Substitutions in a nanobody against a copper-binding protein

An arginine, the second of two in a row on one strand, marked the site studied on this Burkholderiales copper-binding protein, possibly a single domain of it. A valine and two methionines lay on another strand. The binder was a 117-residue nanobody, numbered sequentially rather than by an antibody scheme. All structures, and all gains, losses and ties, were computed rather than measured.

Target sequence: MPTAAAAAAATEPARNSLPWAEAEVRRVDAAAGKISLKHGDIKNLDMPPMTMVFQLRDKALLGNLKAGDRVRFTADKVNGSYTVVDIQPLP

Starting nanobody, the first lead: EVQLVESGGGLVQTGGSLRLSCTASGSLFKFFLMGWYRQVPGTQYELVAGIFDDGSTDYEDSVKGRFTISRDNAKNTLYLQMNSLKPEDTGMYYCAGDGDDKTGMSWGQGTQVTVSS

The predicted pose of the binder on its target:
């Protein structure tokens, strides 16, 4: 069986290896920690442009985001859930 | 696990209408977003129409004014009224919803819509 050391040898993909994707925020559910994004390609997930609902890794990532905002974000599939790892407004 | 069952697809002539239905079973009707996605041959999936839990809707530009999404919470059913159909609307239509507590979106098996010229 692979050891914990082998799993730890994989770097934290959320910080260093996840490609940025762009999106428009369609809807925010702050209480549930969910966000609906009309996003472009998400390369690490082989996800084409579409509108999807994501869990947020941390509700604090929402900041002041609201429907209509343009953002860039990183995402990964965490325990079967599509999860926003980082998200920030586009300039 | 929630199950989504689509119906209403078929063959229709240009200018015709179809009404798609999607019934959710297995869990309470508690979707943050439900919608219809389509895949036309040679393209990627696109959200055709979506409806959020507060009743607000989102439509793909090419279907605005022709398609109407609605939801009947008492029946756990999502509808798509498709009017003024065009050959470019041909494709596989999937019902999807964010009702699975563990994994985000649940998807149906799809229903074929074919619009003949």
């Amino acid at each position: 069986m692979p050891t914990a050391a082998a799993a730890a040898a994989a770097t934290e993909p959320a910080r260093n290896s996840l490609p940025w994707a762009e999106a428009e925020v369609r809807r925010v559910d702050a209480a549930a920690g969910k966000i609906s994004l009309k996003h472009g390609d998400i390369k690490n997930l082989d996800m084409p442009p579409m509108t999807m609902v994501f869990q947020l890794r941390d509700k604090a990532l929402l900041g002041n985001l609201k429907a209509g905002d343009r953002v860039r974000f990183t995402a990964d599939k965490v325990n079967g859930s599509y999860t926003v790892v980082d998200i920030q407004p586009l300039p | 696990e929630v199950q989504l069952v689509e119906s209403g697809g078929g063959l229709v002539q240009t200018g015709g209408s179809l009404r798609l239905s999607c019934t959710a079973s297995g869990s309470l009707f508690k979707f943050f977003l439900m919608g219809w996605y389509r895949q036309v041959p040679g393209t990627q999936y696109e959200l055709v129409a979506g409806i959020f839990d507060d009743g607000s809707t989102d439509y793909e530009d090419s279907v605005k004014g022709r398609f109407t999404i609605s939801r009947d919470n008492a029946k756990n059913t999502l509808y798509l009224q498709m009017n003024s159909l065009k050959p470019e609307d041909t494709g596989m239509y999937y019902c999807a919803g964010d009702g699975d507590d563990k994994t985000g979106m649940s998807w149906g098996q799809g229903t074929q819509v074919t619009v003949s010229s």

Round 1. F to Y at position 32 and K to S at position 102. Predicted direction of binding: sharply upward. In CDR1, F32 had packed against target R27, D29 and V53; Y32 hydrogen-bonded to R27 and D29 and packed against D29, K34 and V53. In CDR3, position 102 traded a backbone hydrogen bond to target S81 for a hydrogen bond to K34, contact with Q55 and backbone pairing with Y82. Three neighboring CDR3 residues gained hydrogen bonds, while binder D53 lost both its salt bridge to target R27 and its unfavorable closeness to D29. Either substitution could have contributed, and both were carried forward.

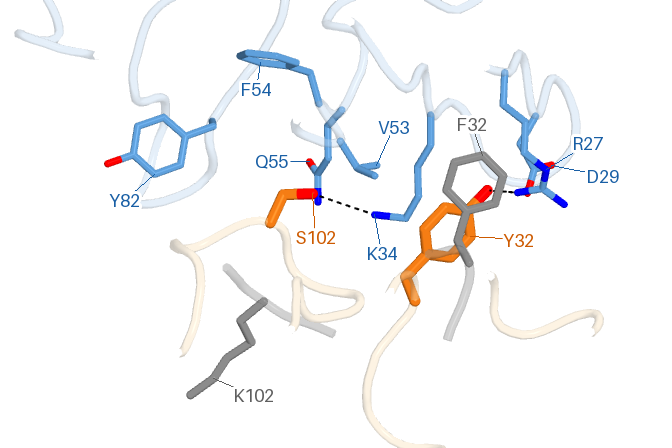
F to Y at 32 and K to S at 102 near target R27, D29, K34 and Y82, with old side chains gray, new ones orange and target residues blue. Each close-up shows one of several predicted models, with close polar atoms joined by dashes; the text follows the consensus of the predictions, so the two can differ.

Round 2. L to F at position 33 was a predicted improvement on the current lead. Both CDR1 side chains packed against target V53, and the broader ring may have covered that nonpolar surface better. Binder Y37 regained a contact with target M50 lost in round 1, although two of the new CDR3 hydrogen bonds disappeared. F33 was kept.

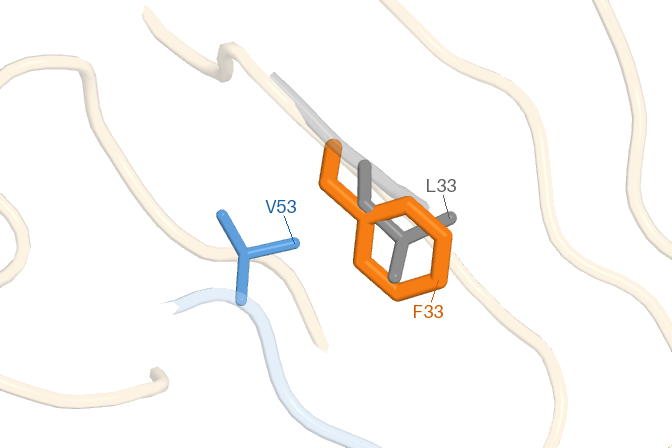
L to F at 33 beside target V53.

Round 3. After F to Y at position 52 and D to N at position 101, the modelled binder held on about as tightly as the current lead. The CDR2 ring still lay against target R27, and its packing on S36 became a hydrogen bond. N101 lost the backbone hydrogen bond to target S81. The added hydroxyl appeared tolerable, but neither substitution was kept.

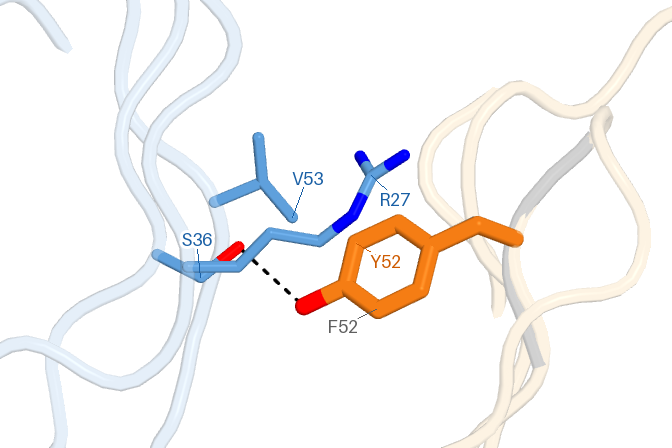
F to Y at 52 with target R27, S36 and V53.

Round 4. With D to E at positions 98 and 101, computed affinity was on par with the current lead. E98 only grazed target M52 and V53, much as D98 had grazed V53, and E101 kept the backbone bond to S81. Neither longer acid found a charged partner, and the lead stood.

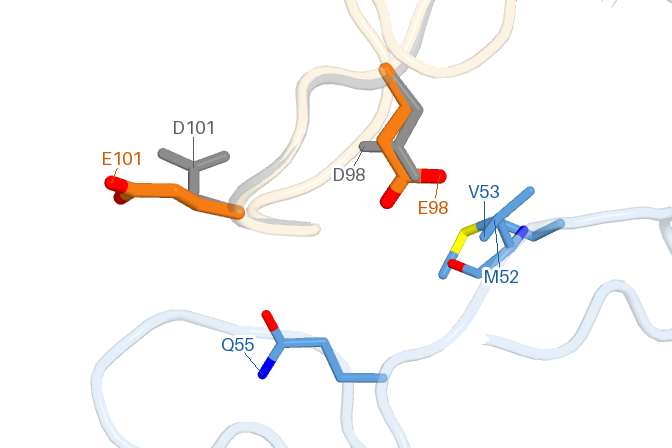
D to E at 98 and 101 near target M52, V53 and Q55.

Round 5. Following D to N at position 101 and S to A at position 102, predicted affinity was essentially unchanged. A102 gave up the hydrogen bond to target K34 but touched Q55 and still paired with the Y82 backbone, while N101 kept the bond to S81. Binder Y59 gained a backbone bond to target R26. The serine hydroxyl therefore seemed dispensable. The pair was not adopted.

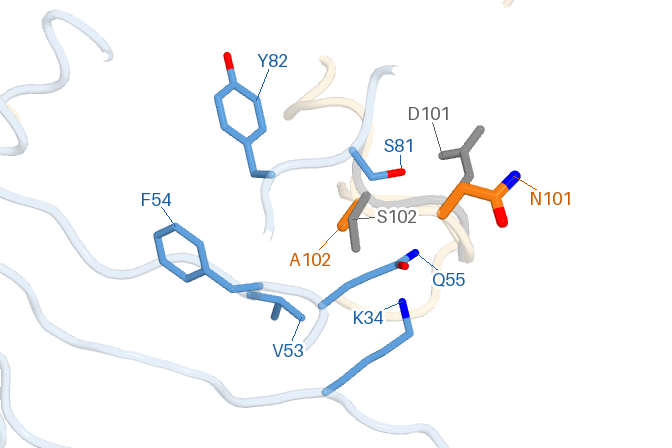
D to N at 101 and S to A at 102 near target K34, Q55, S81 and Y82.

Round 6. The variant with Y to L at position 59 was predicted to bind about as tightly as the current lead. Either CDR2 residue merely brushed target R26, so there was probably little to gain or lose. Y59 stayed.

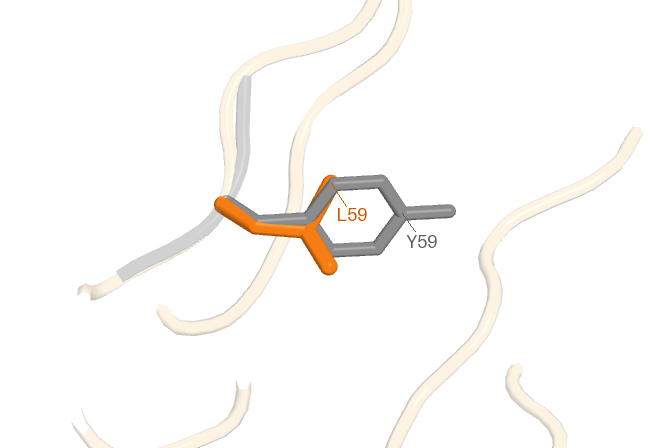
Y to L at 59, with no target residue close enough to draw.

Round 7. D to E at position 58 and D to H at position 101. Predicted direction of binding: steeply downward. In CDR2, E58 kept the salt bridge to target R26 but no longer packed against it, and H101 lost the bond to S81. Binder Y37 left target M50, and binder E60 lost a salt bridge to K38, while binder G104 gained backbone pairing with G80. The cost could not be assigned to one substitution, and both were dropped.

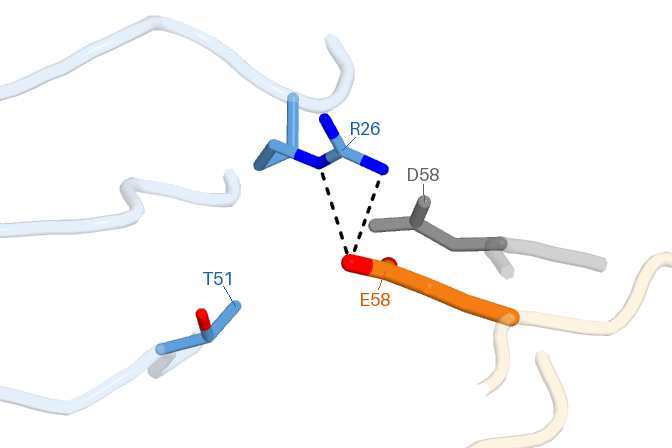
D to E at 58 with target R26 and T51.

Round 8. F to W at position 33 with S to Y at position 102 was a large predicted regression from the current lead. W33 still packed against target V53, but Y102 lost its hold on K34 and Y82, and binder D101 lost its bond to S81. A bulky ring may not have fitted where CDR3 met the target backbone, though W33 could have shared the cost. Neither was retained.

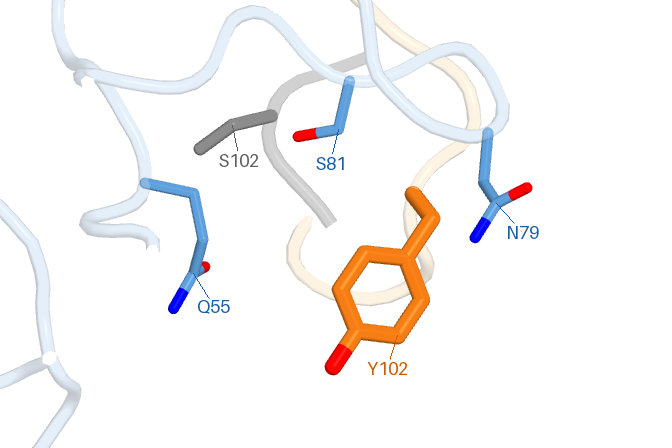
S to Y at 102 near target Q55, N79 and S81, with the old binder laid onto the new pose.

Round 9. After D to Y at position 54, the modelled binder held on far more loosely than the current lead. This CDR2 aspartate had formed a salt bridge with target R27; the tyrosine scarcely reached R27 or D29, and binder Y32 also lost its bond to R27. The arginine seemed to favor a negative partner here, and D54 stayed.

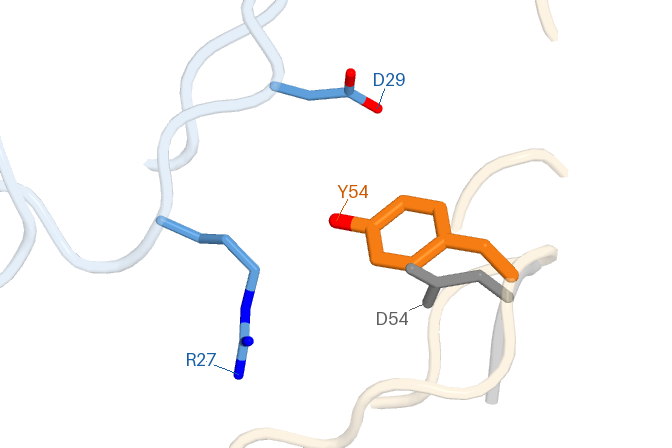
D to Y at 54 beside target R27 and D29.

Round 10. With F to Q at position 52, computed affinity fell far below the current lead. F52 had rested on target R27 and S36, whereas the variant could not be placed reliably, leaving its contacts unknown. An aromatic face can lie against an arginine's flat charged group, and a flexible amide was probably a poor replacement. F52 stayed.

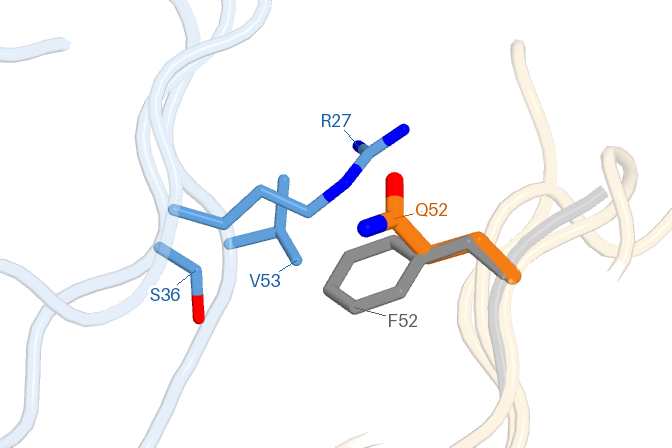
F to Q at 52 near target R27, S36 and V53, with the variant laid onto the earlier pose.

Round 11. Following F to I at position 52 and D to K at position 98, predicted affinity was much lower. The nanobody adopted a different pose, with I52 on target T51 instead of R27 and S36. K98 packed against target M50, M52 and Y82 and hydrogen-bonded to Y82, but these contacts belonged to a less favorable arrangement. Both substitutions were discarded.

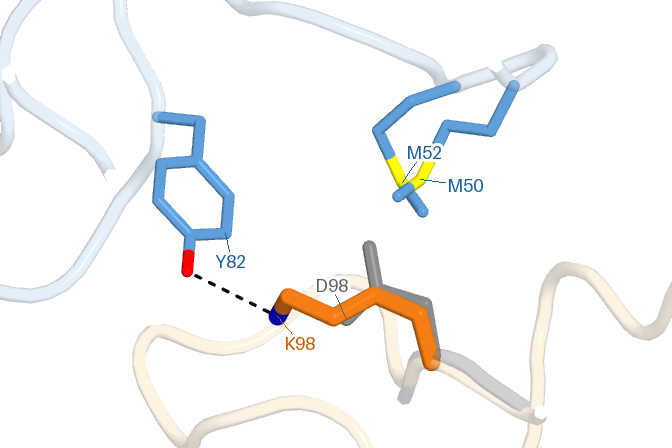
D to K at 98 near target M50, M52 and Y82, with the old binder laid onto the new pose.

Round 12. The variant with Y to F at position 32 was predicted to bind far less tightly than the current lead. The ring still packed against target D29, K34 and V53, but the hydrogen bonds to R27 and D29 were gone, and binder D53 again sat near the like-charged D29. This reversal isolated the hydroxyl, suggesting that its bridge between two charged residues accounted for at least part of the gain in round 1. Y32 stayed.

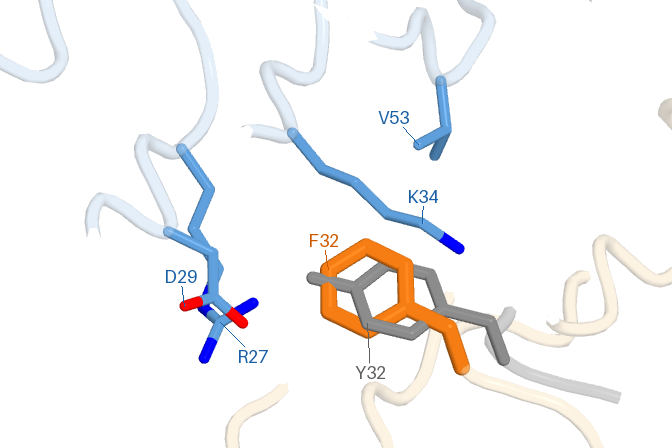
Y to F at 32 among target R27, D29, K34 and V53.

Round 13. F to D at position 52 and D to H at position 98. Predicted direction of binding: strongly downward. Despite its opposite charge, D52 hardly met target R27. H98 packed against target M52 and V53, but binder Y32 lost its bond to D29. Charge apparently could not replace the ring, although H98 was not tested alone. The lead was unchanged.

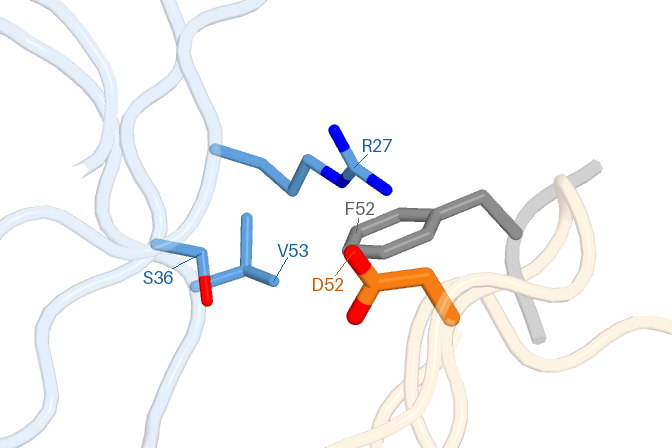
F to D at 52 with target R27, S36 and V53.

Round 14. F to L at position 52 was a major predicted regression from the current lead. No dependable pose emerged to compare with the ring's packing on target R27 and S36. Since leucine is also hydrophobic, the flat aromatic shape was probably what mattered. The leucine was not kept.

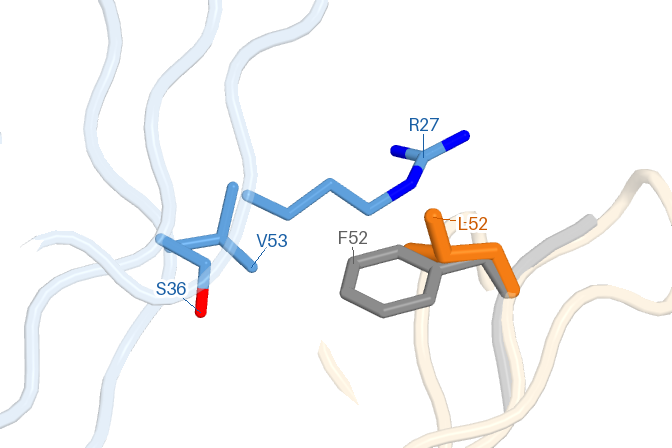
F to L at 52 near target R27, S36 and V53, with the variant laid onto the earlier pose.

Round 15. After F to L at position 52 and S to Q at position 102, the modelled binder held on much more loosely than the current lead. Its placement was again uncertain, so the fate of the contacts with target R27, K34 and Y82 was unknown. L52 alone had been costly, so this showed only that Q102 did not rescue it. Both were dropped.

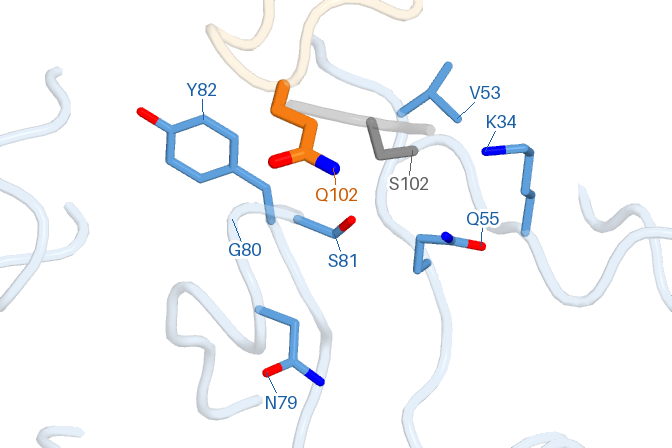
S to Q at 102 near target K34, Q55, S81 and Y82, with the variant laid onto the earlier pose.

Round 16. With S to R at position 56 and Y to L at position 59, computed affinity was level with the current lead. In CDR2, the serine's hydrogen bond to target R27 gave way to a nearby like charge, while L59 just brushed R26. Binder Y32 lost its bond to R27, and binder E60 its bridge to K38. The contacts did not explain why this cost so little. The lead stood.

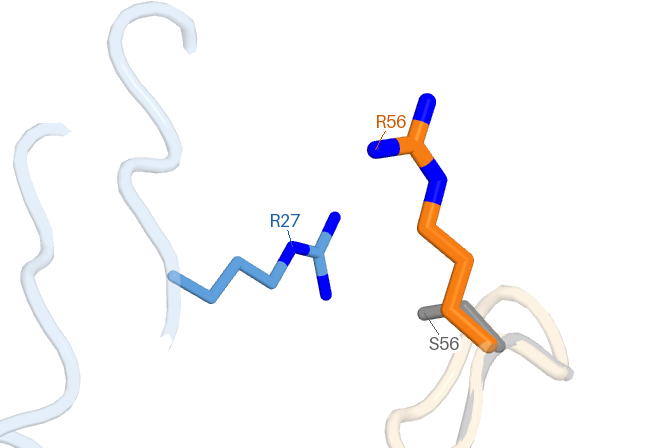
S to R at 56 beside target R27.

Round 17. Following F to S at position 29 and D to S at position 98, predicted affinity was higher. Binder position 29, in CDR1, had no steady target contact either way, and S98 grazed target V53 as D98 had. The only new contact was a backbone bond from binder Y59 to target R26, also seen without benefit in round 5, so the gain was not explained by contacts. Both serines were carried forward.

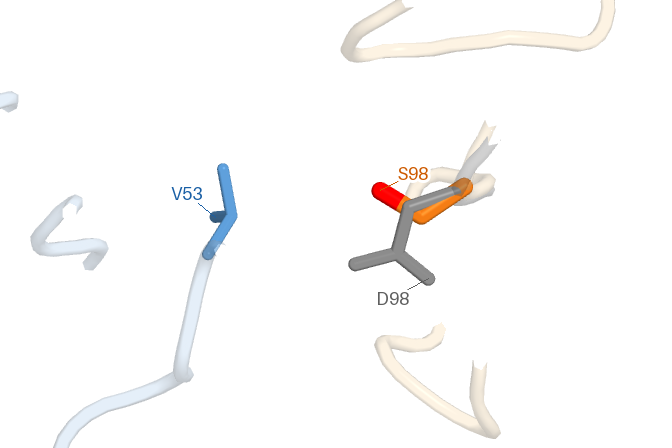
D to S at 98 near target V53.

Round 18. The variant with S to G at position 56 was predicted to bind about as tightly as the current lead. Glycine removed the hydrogen bond to target R27, which, as in round 16, appeared to contribute little. S56 stayed.

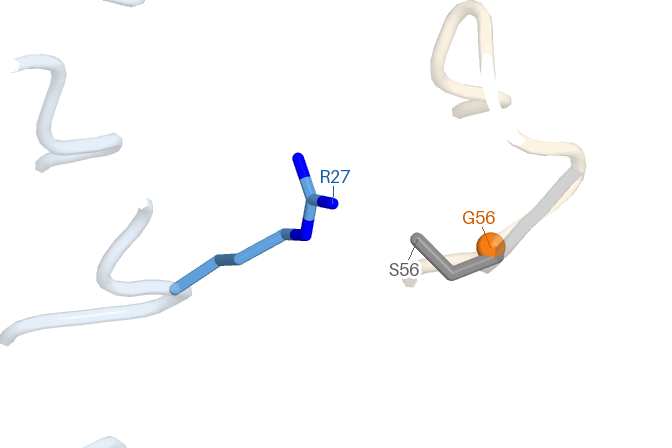
S to G at 56 beside target R27.

Round 19. F to L at position 52 and T to Y at position 103. Predicted direction of binding: sharply downward. The pose shifted, taking position 52 from target R27 and S36 to T51. In CDR3, Y103 added contact with target S81 to the existing one with G80, but binder Y32 lost its bond to D29 and binder F33 left V53. L52 alone could have accounted for the decline. Neither was kept.

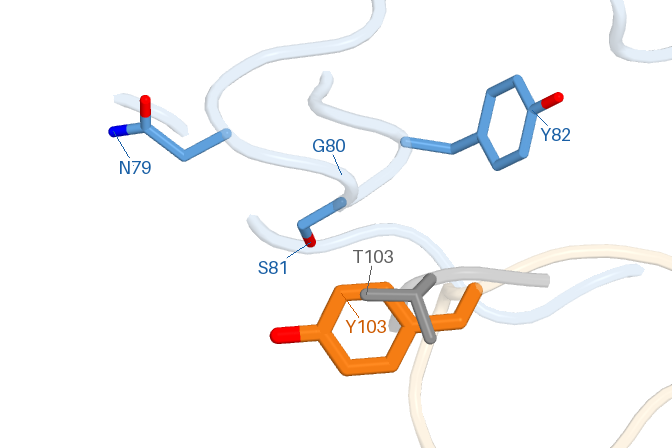
T to Y at 103 near target N79, G80, S81 and Y82.

The best design came from round 17 and carried S29, Y32, F33, S98 and S102. It was predicted to bind far better than the start, with a confidently modelled interface.

Final sequence: EVQLVESGGGLVQTGGSLRLSCTASGSLSKFYFMGWYRQVPGTQYELVAGIFDDGSTDYEDSVKGRFTISRDNAKNTLYLQMNSLKPEDTGMYYCAGSGDDSTGMSWGQGTQVTVSS

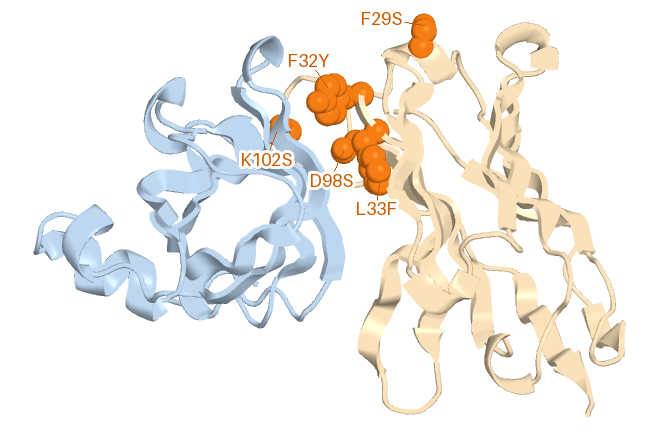
The final complex, with the target pale blue, the binder pale orange and side chains that differ from the start as orange spheres.

The predictions favored a binder that surrounded target R27 with three kinds of side chain: a tyrosine at 32 that also bonded to target D29, an aromatic ring at 52 (F, with Y apparently tolerated), and an aspartate at 54. They preferred F to L at 33, over target V53. A small residue, S or A, seemed to suit 102, where the backbone paired with target Y82. Binder D58 bridged to target R26, and binder Y37, L47, M105 and W107 covered target M50, T51 and M52, though none of these was varied alone. Serines at 29 and 98 were favored as a pair, while 56 and 59 were permissive.

The predictions argued most clearly against a non-aromatic residue at 52, removing the hydroxyl at 32, or trading the acid at 54 for tyrosine. They also disfavored W33 with Y102, and E58 with H101, but only as pairs.